The target is phosphatidylglycerophosphatase A from Bacillaceae.

Target sequence: MNNQQDLYLAAKTALSDRGVDLNELAILVCNAQRKHNPDITEEIAMHHINSVLKKREIQHAILTGIALDVAAEQKLLPEPLLGIIERDEGLYGVDETLAMSITGCYGSIASSNFGYFDITKPGIIGLYNDKKAKPGEVHTFLDDILCSIVAASCSRLAHRNG

Starting minibinder: DNSPLDEYEKEFLKNFAKHFKRKSKKNYKIVKKYYDKMEKGQMTKGEFKEFLKEMADRMGLSFEQMLHMYDLHVFMKKYQ

Modelled complex:
Amino acid sequence: MNNQQDLYLAAKTALSDRGVDLNELAILVCNAQRKHNPDITEEIAMHHINSVLKKREIQHAILTGIALDVAAEQKLLPEPLLGIIERDEGLYGVDETLAMSITGCYGSIASSNFGYFDITKPGIIGLYNDKKAKPGEVHTFLDDILCSIVAASCSRLAHRNG
Amino acid sequence: DNSPLDEYEKEFLKNFAKHFKRKSKKNYKIVKKYYDKMEKGQMTKGEFKEFLKEMADRMGLSFEQMLHMYDLHVFMKKYQ
């Protein structure tokens, strides 16, 4: 049994089940890295995204965060936790801590990249932060996870070039 | 520096206001002071630097990390 391959597929499936298109994340990686990598392509960006998704710590963070979002949507969490996650309460910082466990693998540049994506929420990341997203959906963890995947991919590219 | 903010600085501050309005009443109160001053046309580049330092501290980032975020913001805005 290949536990690494099973977790990789599980993480990708969890993202896909939430409607995440990894190609949209690749666009963000390309745009953010073009200054230092003018010949970057979405194919190259996707390679780095997939490499990030192969790390066990990141697979666990993705699975955990999505599971909590889904459980909150299904009202399977006890109060007061259910309400905290459903409303994405500002004093609840566990979603950001979980996402930062991903960027922690890639150093201080990844933390800066995460901050940028979290504050500006460009592209597909903004979709999961948008109130117009389907009523009843909970994305408290997912939007931070997407920020961290993109930030980690960007940091991976930056380390290869300097 | 008493120079007025440029469009990159204004957009960056607006992003912080939008983000913290949703995420943190305490941090929003701080950002709102700068945001209101910007909307009145009264914010200077020197005060923008103070804003960056204050928000870096509140986010657990060094000032250098906050400057990296700002540099990325400027680059992404120029990217078309």

Every structure here is predicted, and every binding outcome is inferred from those structures rather than measured.

Round 1. Variant His73Ile behaves as a severely compromised binder in the prediction. On binder helix 4, His73 rests against target Tyr116; with isoleucine there, the binder can no longer be placed on the target with confidence. A flat, polar ring may suit the tyrosine in a way that a branched aliphatic group cannot. The starting design remains the template, the best design so far, on which each new mutation is made.

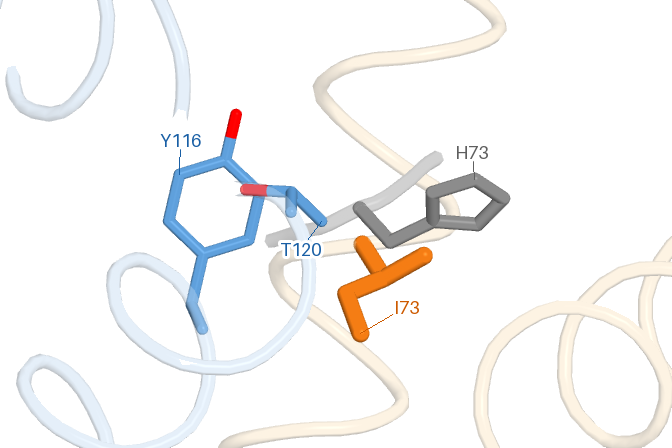
His73Ile beside target Tyr116 and Thr120, with the old side chain in gray, the new one in orange and target residues in blue. The close-ups each come from a single predicted structure, whose polar contacts are dashed; the text follows the consensus of the predictions, so the two can differ.

Round 2. Lys25Pro and Phe75Ser are assessed together. Predicted verdict: gain. Binder position 25, on helix 2, has no lasting target contact in either form. On helix 4, Phe75 lies against target Arg34 and Lys35, whereas Ser75 keeps the Lys35 contact and hydrogen-bonds to the backbone of target Asn31 and Ala32. Elsewhere, binder Asp71 gains a salt bridge to target Lys35, binder Arg22 bonds to the backbone of target Asp88, and binder Lys23 meets target Gly90. The small hydroxyl side chain may let the helices sit closer, though this round alone cannot divide the credit. Both mutations enter the template.

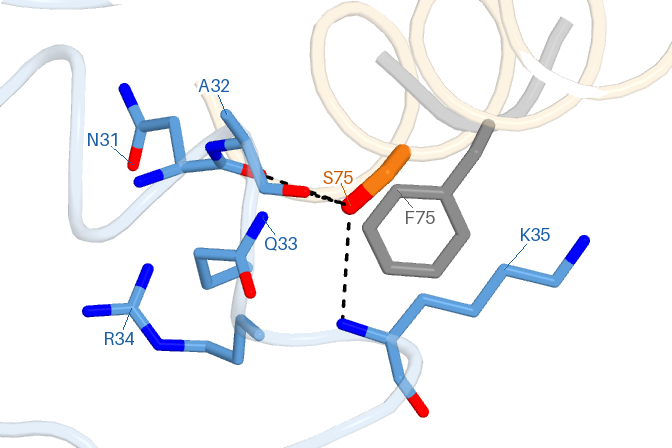
Phe75Ser with target Asn31, Ala32, Gln33, Arg34 and Lys35.

Round 3. Predicted binding by the variant carrying Ser75Asn and Met76Val trails that of the template. Binder Asn75 still touches target Lys35 but lacks the serine's backbone hydrogen bonds. Next door, Met76 reaches target Asn31, Ala32, Tyr116, Phe117 and Pro122, while valine keeps only Ala32 and Tyr116. Binder Tyr79 picks up target Asn31, but binder Asp71 loses its hydrogen bond to target His36, and binder Leu72 leaves target Phe117. Either mutation could be responsible, and the pair is dropped.

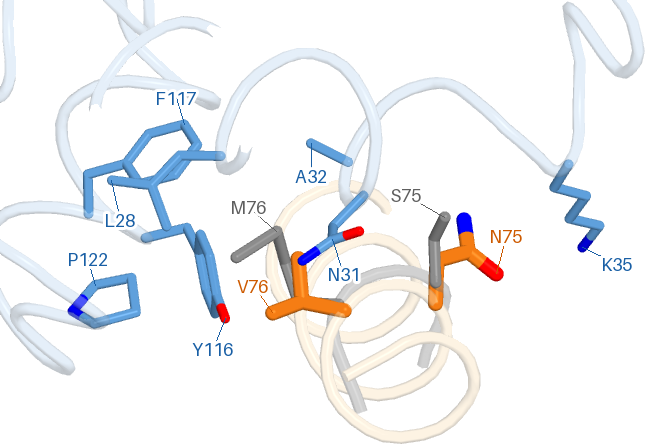
Ser75Asn and Met76Val among target Leu28, Asn31, Ala32, Lys35, Tyr116, Phe117 and Pro122.

Round 4. Here's the takeaway for Phe16Arg: predicted binding deteriorates sharply. Phe16, on binder helix 1, lies against target Ile119, and the arginine variant has no reliably modeled placement. A charged group is probably a poor partner for this hydrophobic side chain, since burying it means giving up water. Phe16 stays.

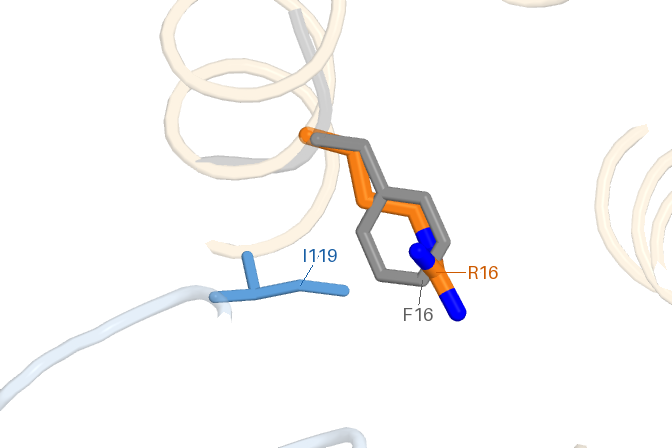
Phe16Arg next to target Ile119.

Round 5. The Pro25Lys variant is predicted to bind the target about as tightly as the template. Neither residue at this helix 2 position holds a target contact, and the only loss is between binder Lys23 and target Gly90. Because this reversal leaves Ser75 as the sole change from the start, it points to Phe75Ser as the source of the round 2 gain. The template keeps Pro25.

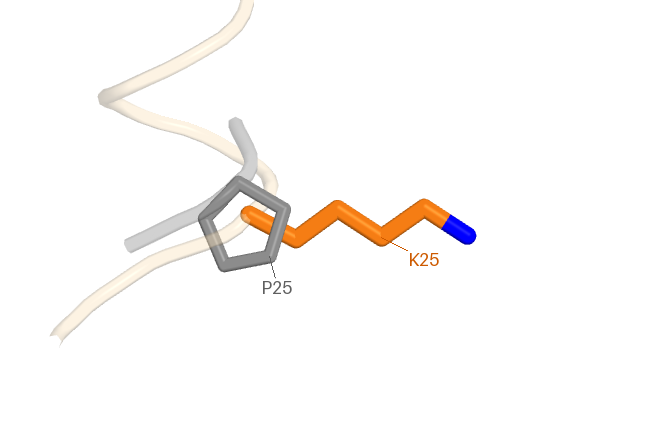
Pro25Lys, with no target residue near enough to be drawn.

Round 6. When Met76Phe is modeled, the complex with the target is destabilized. The ring on binder helix 4 retains target Asn31, Ala32, Tyr116 and Pro122, and trades Phe117 for Leu28. That exchange hardly explains the loss, but a bulky, rigid ring may fit this space less easily than flexible methionine. The mutation is set aside.

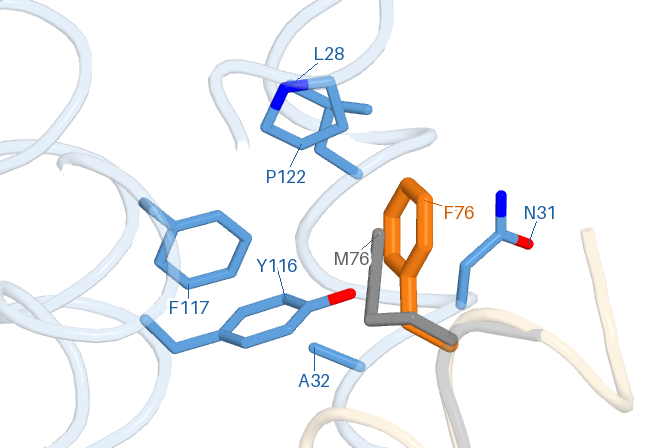
Met76Phe among target Leu28, Asn31, Ala32, Tyr116, Phe117 and Pro122.

Round 7. The variant with His19Phe and His68Phe behaves as a much weaker binder in the prediction. On binder helix 1, Phe19 touches target Asp118 and Ile119 just as histidine does. On helix 4, His68 contacts target Ser112 and hydrogen-bonds to target Asn113; Phe68 has no polar group for that bond and meets target Ile109 instead. Binder Ser75 also loses its hold on target Asn31, Ala32 and Lys35. This suggests that helix 4 is displaced, although neither mutation is tested alone. Both histidines stay.

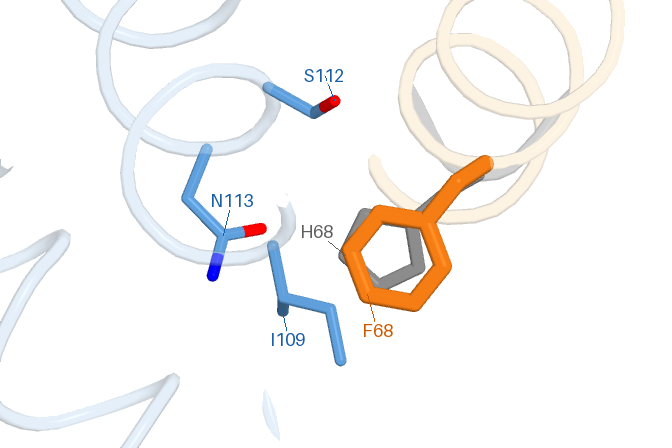
His68Phe with target Ile109, Ser112 and Asn113.

Round 8. Ser75Asp is assessed. Predicted verdict: neutral. Aspartate gives up the hydrogen bonds to the backbone of target Asn31 and Ala32 and forms a salt bridge with target Lys35, while binder Asp71 loses its own bridge to that lysine. On helix 1, Phe20 gains target Ile119, but Arg22 loses its bond to the backbone of target Asp88 and Lys23 leaves target Gly90. The gains and losses appear to cancel, and Ser75 remains.

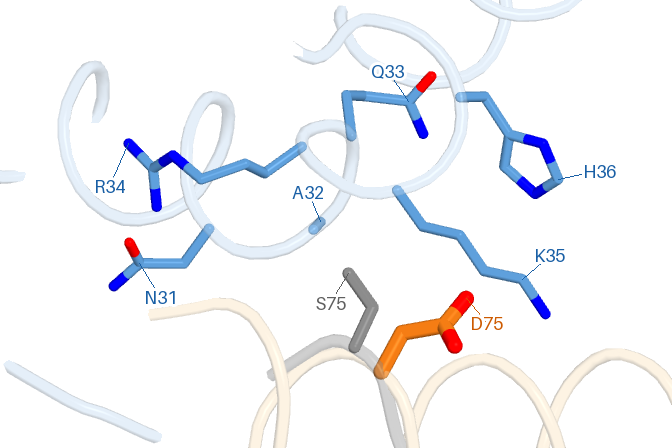
Ser75Asp along the target stretch from Asn31 to His36.

Round 9. Computed binding by the Met59Ile variant falls behind that of the template. Met59, on binder helix 3, just grazes target Ile119, and isoleucine makes no persistent contact. The shorter, branched side chain may lack the reach, or may disturb the binder's own packing. Met59 is retained.

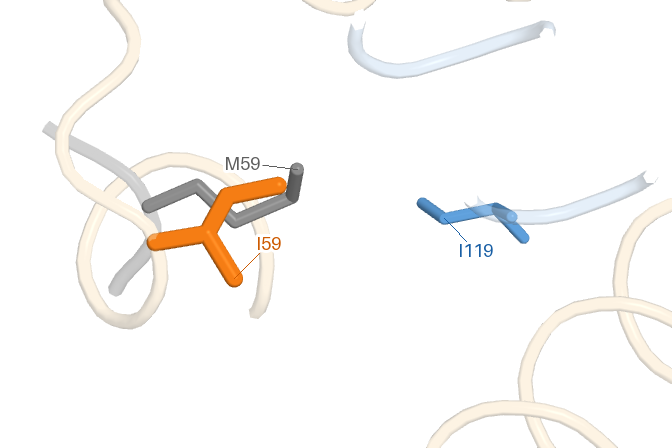
Met59Ile near target Ile119.

Round 10. The takeaway for Met76Val: predicted binding improves. Valine keeps target Ala32 and Tyr116 and adds Leu28, while giving up Asn31, Phe117 and Pro122. Binder Ser75 now also rests on target Ala32, binder Tyr79 on target Asn31, and binder Phe20 on target Ile119, although binder His68 and Leu72 release target Ser112 and Phe117, respectively. With valine ahead of methionine and phenylalanine behind it, a compact side chain seems to seat this end of helix 4 best. The round 3 variant differs from this one only by Asn75, which implicates the asparagine in that loss. Val76 joins the template.

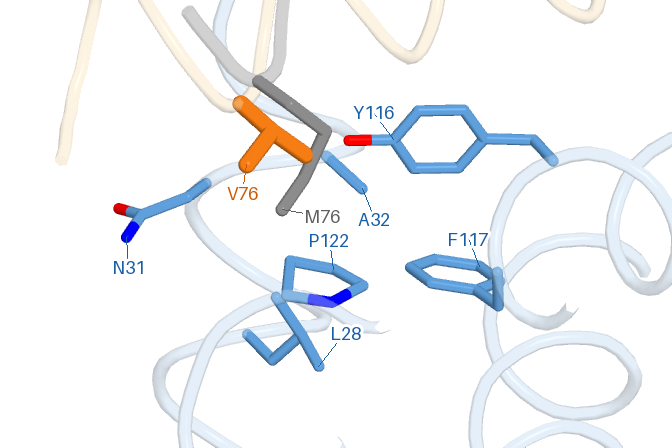
Met76Val among target Leu28, Asn31, Ala32, Tyr116, Phe117 and Pro122.

Round 11. The Asn15Val variant is expected to bind the target less tightly than the template. Both residues, on binder helix 1, touch target Thr120, so the contacts do not account for the difference. Valine branches close to the backbone, which may be awkward at this spot in the helix. It is not adopted.

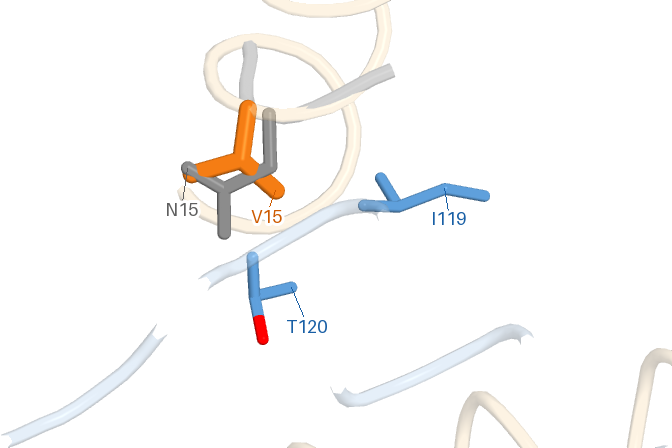
Asn15Val beside target Ile119 and Thr120.

Round 12. Modeling Phe20Val gives a less stable complex. Phe20 reaches from binder helix 1 to target Ile119, whereas valine has no stable target partner. Binder Met59 also leaves Ile119, and binder Asp71 loses its salt bridge to target Lys35 and its hydrogen bond to target His36. New contacts from binder His68 to target Ser112 and from binder Val76 to target Asn31 apparently do not compensate. The large ring probably helps enclose the target isoleucine, and it stays.

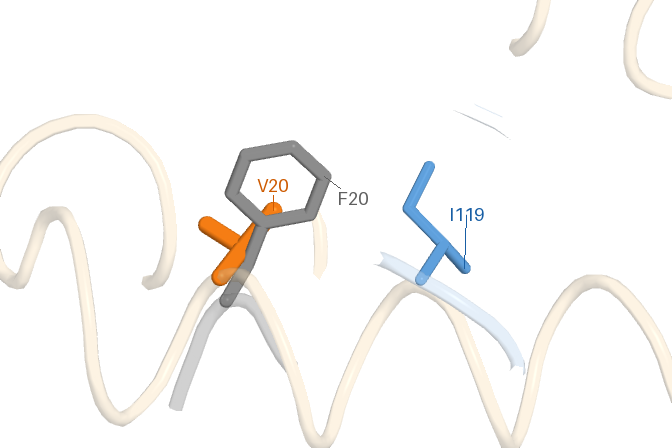
Phe20Val near target Ile119.

Round 13. Variant Leu61Lys behaves as an improved binder in the prediction. Leu61 sits in the loop between binder helices 3 and 4, with no regular target contact. Lysine brushes target Ser111 and Ser112, and binder Lys23 gains a hydrogen bond to the backbone of target Gly90. A long side chain with a charged tip may suit this polar edge better than leucine, though such light contacts are only a partial explanation. Lys61 is carried forward.

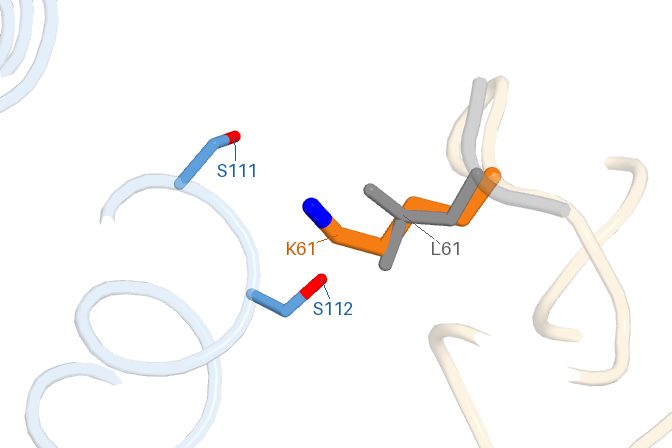
Leu61Lys with target Ser111 and Ser112.

Round 14. Asn15Ala is assessed. Predicted verdict: gain. Alanine touches target Thr120, as asparagine and valine do, so the contacts again offer no explanation. Alanine is the smallest of the three and the most favorable in a helix, so it may steady binder helix 1 or fit more easily against the threonine. Ala15 enters the template.

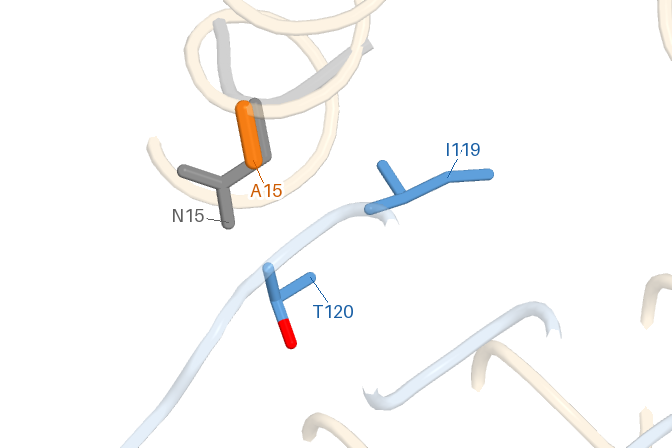
Asn15Ala beside target Ile119 and Thr120.

Round 15. Predicted binding by the Phe12Ser variant trails that of the template. Phe12, on binder helix 1, makes only glancing contact with target Tyr116, and serine loses even that. The ring may shield the edge of the hydrophobic interface or support the binder's fold, jobs for which a small polar residue is poorly suited. Phe12 is kept.

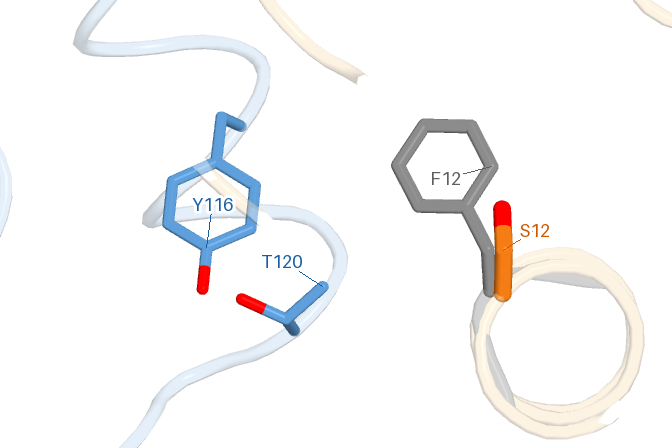
Phe12Ser near target Tyr116 and Thr120.

Round 16. The takeaway for Arg22Tyr with His68Leu: modeled binding deteriorates. On binder helix 1, tyrosine preserves the hydrogen bond to the backbone of target Asp88 but loses the arginine's salt bridge to that residue and its contact with target Gly90. On helix 4, leucine cannot replace the hydrogen bond from His68 to target Asn113 and finds no other steady partner. Each mutation removes a polar interaction, so the cost cannot be assigned to one. Neither is kept.

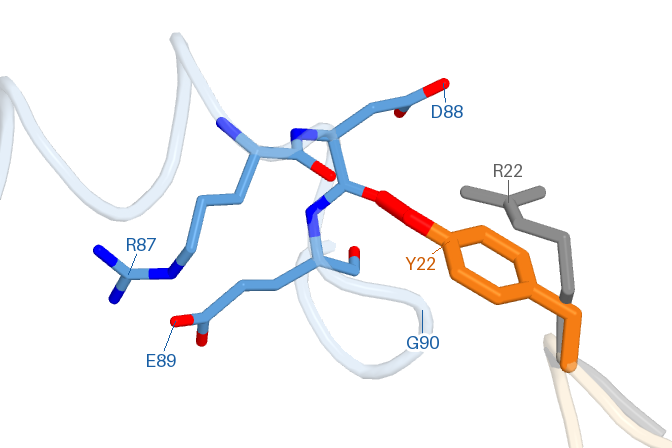
Arg22Tyr with target Arg87, Asp88, Glu89 and Gly90.

Round 17. The Tyr79Asn variant is predicted to bind less tightly than the template. Near the end of binder helix 4, Tyr79 lies across target Asn31, Arg34 and Lys35, while asparagine reaches only Asn31 and Arg34. Binder Ser75 also loses its packing against target Lys35 and its hydrogen bond to that residue's backbone. The broad ring likely offers a surface for the long lysine side chain and helps keep the serine in place. Tyr79 stays.

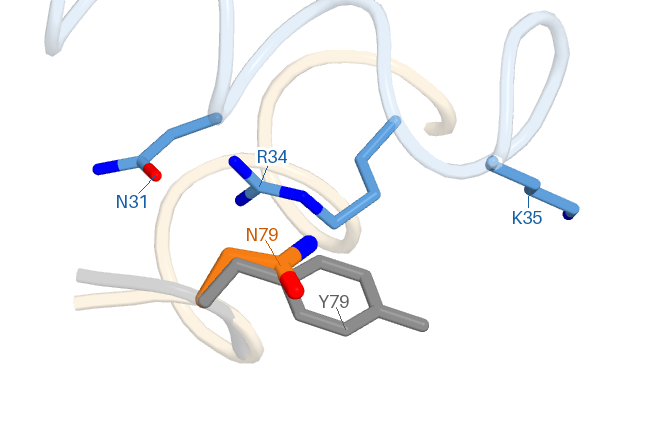
Tyr79Asn with target Asn31, Arg34 and Lys35.

Round 18. When Phe20Leu is modeled, the complex is destabilized. Like valine at this binder position, leucine fails to maintain the contact with target Ile119. Hydrophobic character alone seems insufficient here, and the ring's length or shape probably matters. The template is unchanged.

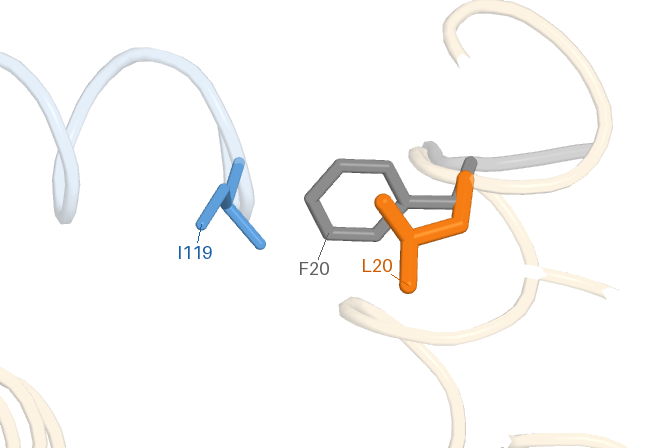
Phe20Leu near target Ile119.

The best design overall is the template from round 14, which carries Asn15Ala, Lys25Pro, Leu61Lys, Phe75Ser and Met76Val. It is predicted to bind far better than the starting design, and its interface is modeled with confidence.

Final sequence: DNSPLDEYEKEFLKAFAKHFKRKSPKNYKIVKKYYDKMEKGQMTKGEFKEFLKEMADRMGKSFEQMLHMYDLHVSVKKYQ

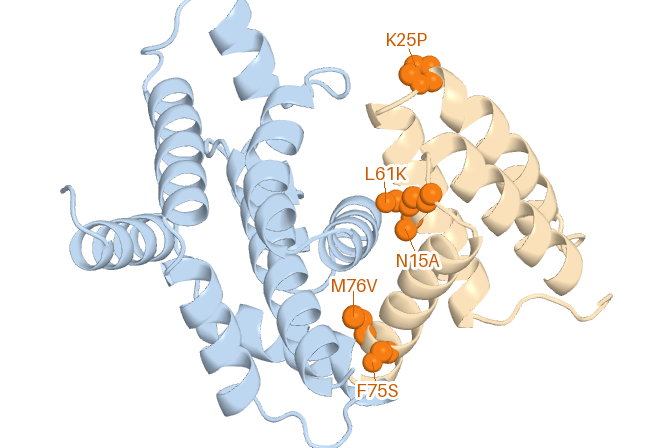
The whole final complex, with the target in pale blue, the binder in pale orange and the side chains that differ from the start as orange spheres.

The predictions favor a binder that covers target Ile119 and Tyr116 with rings and hydrophobic side chains. Binder Phe16, His19, Phe20 and Met59 surround Ile119, with phenylalanine preferred at 16 and 20 and the long methionine at 59. Binder Met69, Leu72, His73 and Val76 meet Tyr116, although the first two are never varied. The histidine at 73 and the peripheral Phe12 are both worth keeping.

Small residues are favored at three binder positions: alanine at 15 against target Thr120, valine at 76 against target Leu28 and Ala32, and serine at 75, bonded to the target backbone. Aspartate does about as well at 75 in the one template tested. Around the edges, the preferred design pairs binder Arg22 with target Asp88, binder His68 with target Asn113, and binder Asp71 with target Lys35 and His36, though Arg22 and His68 are changed only in double mutants and Asp71 not at all. It also lays Tyr79 across target Arg34 and Lys35 and places lysine at loop position 61, while position 25 accepts lysine or proline.

The predictions weigh most heavily against arginine at binder position 16, isoleucine at 73, and phenylalanines at 19 and 68 together. They also disfavor phenylalanine at 75 or 76, asparagine at 75, valine at 15, and the shorter side chains tried at 12, 20, 59 and 79.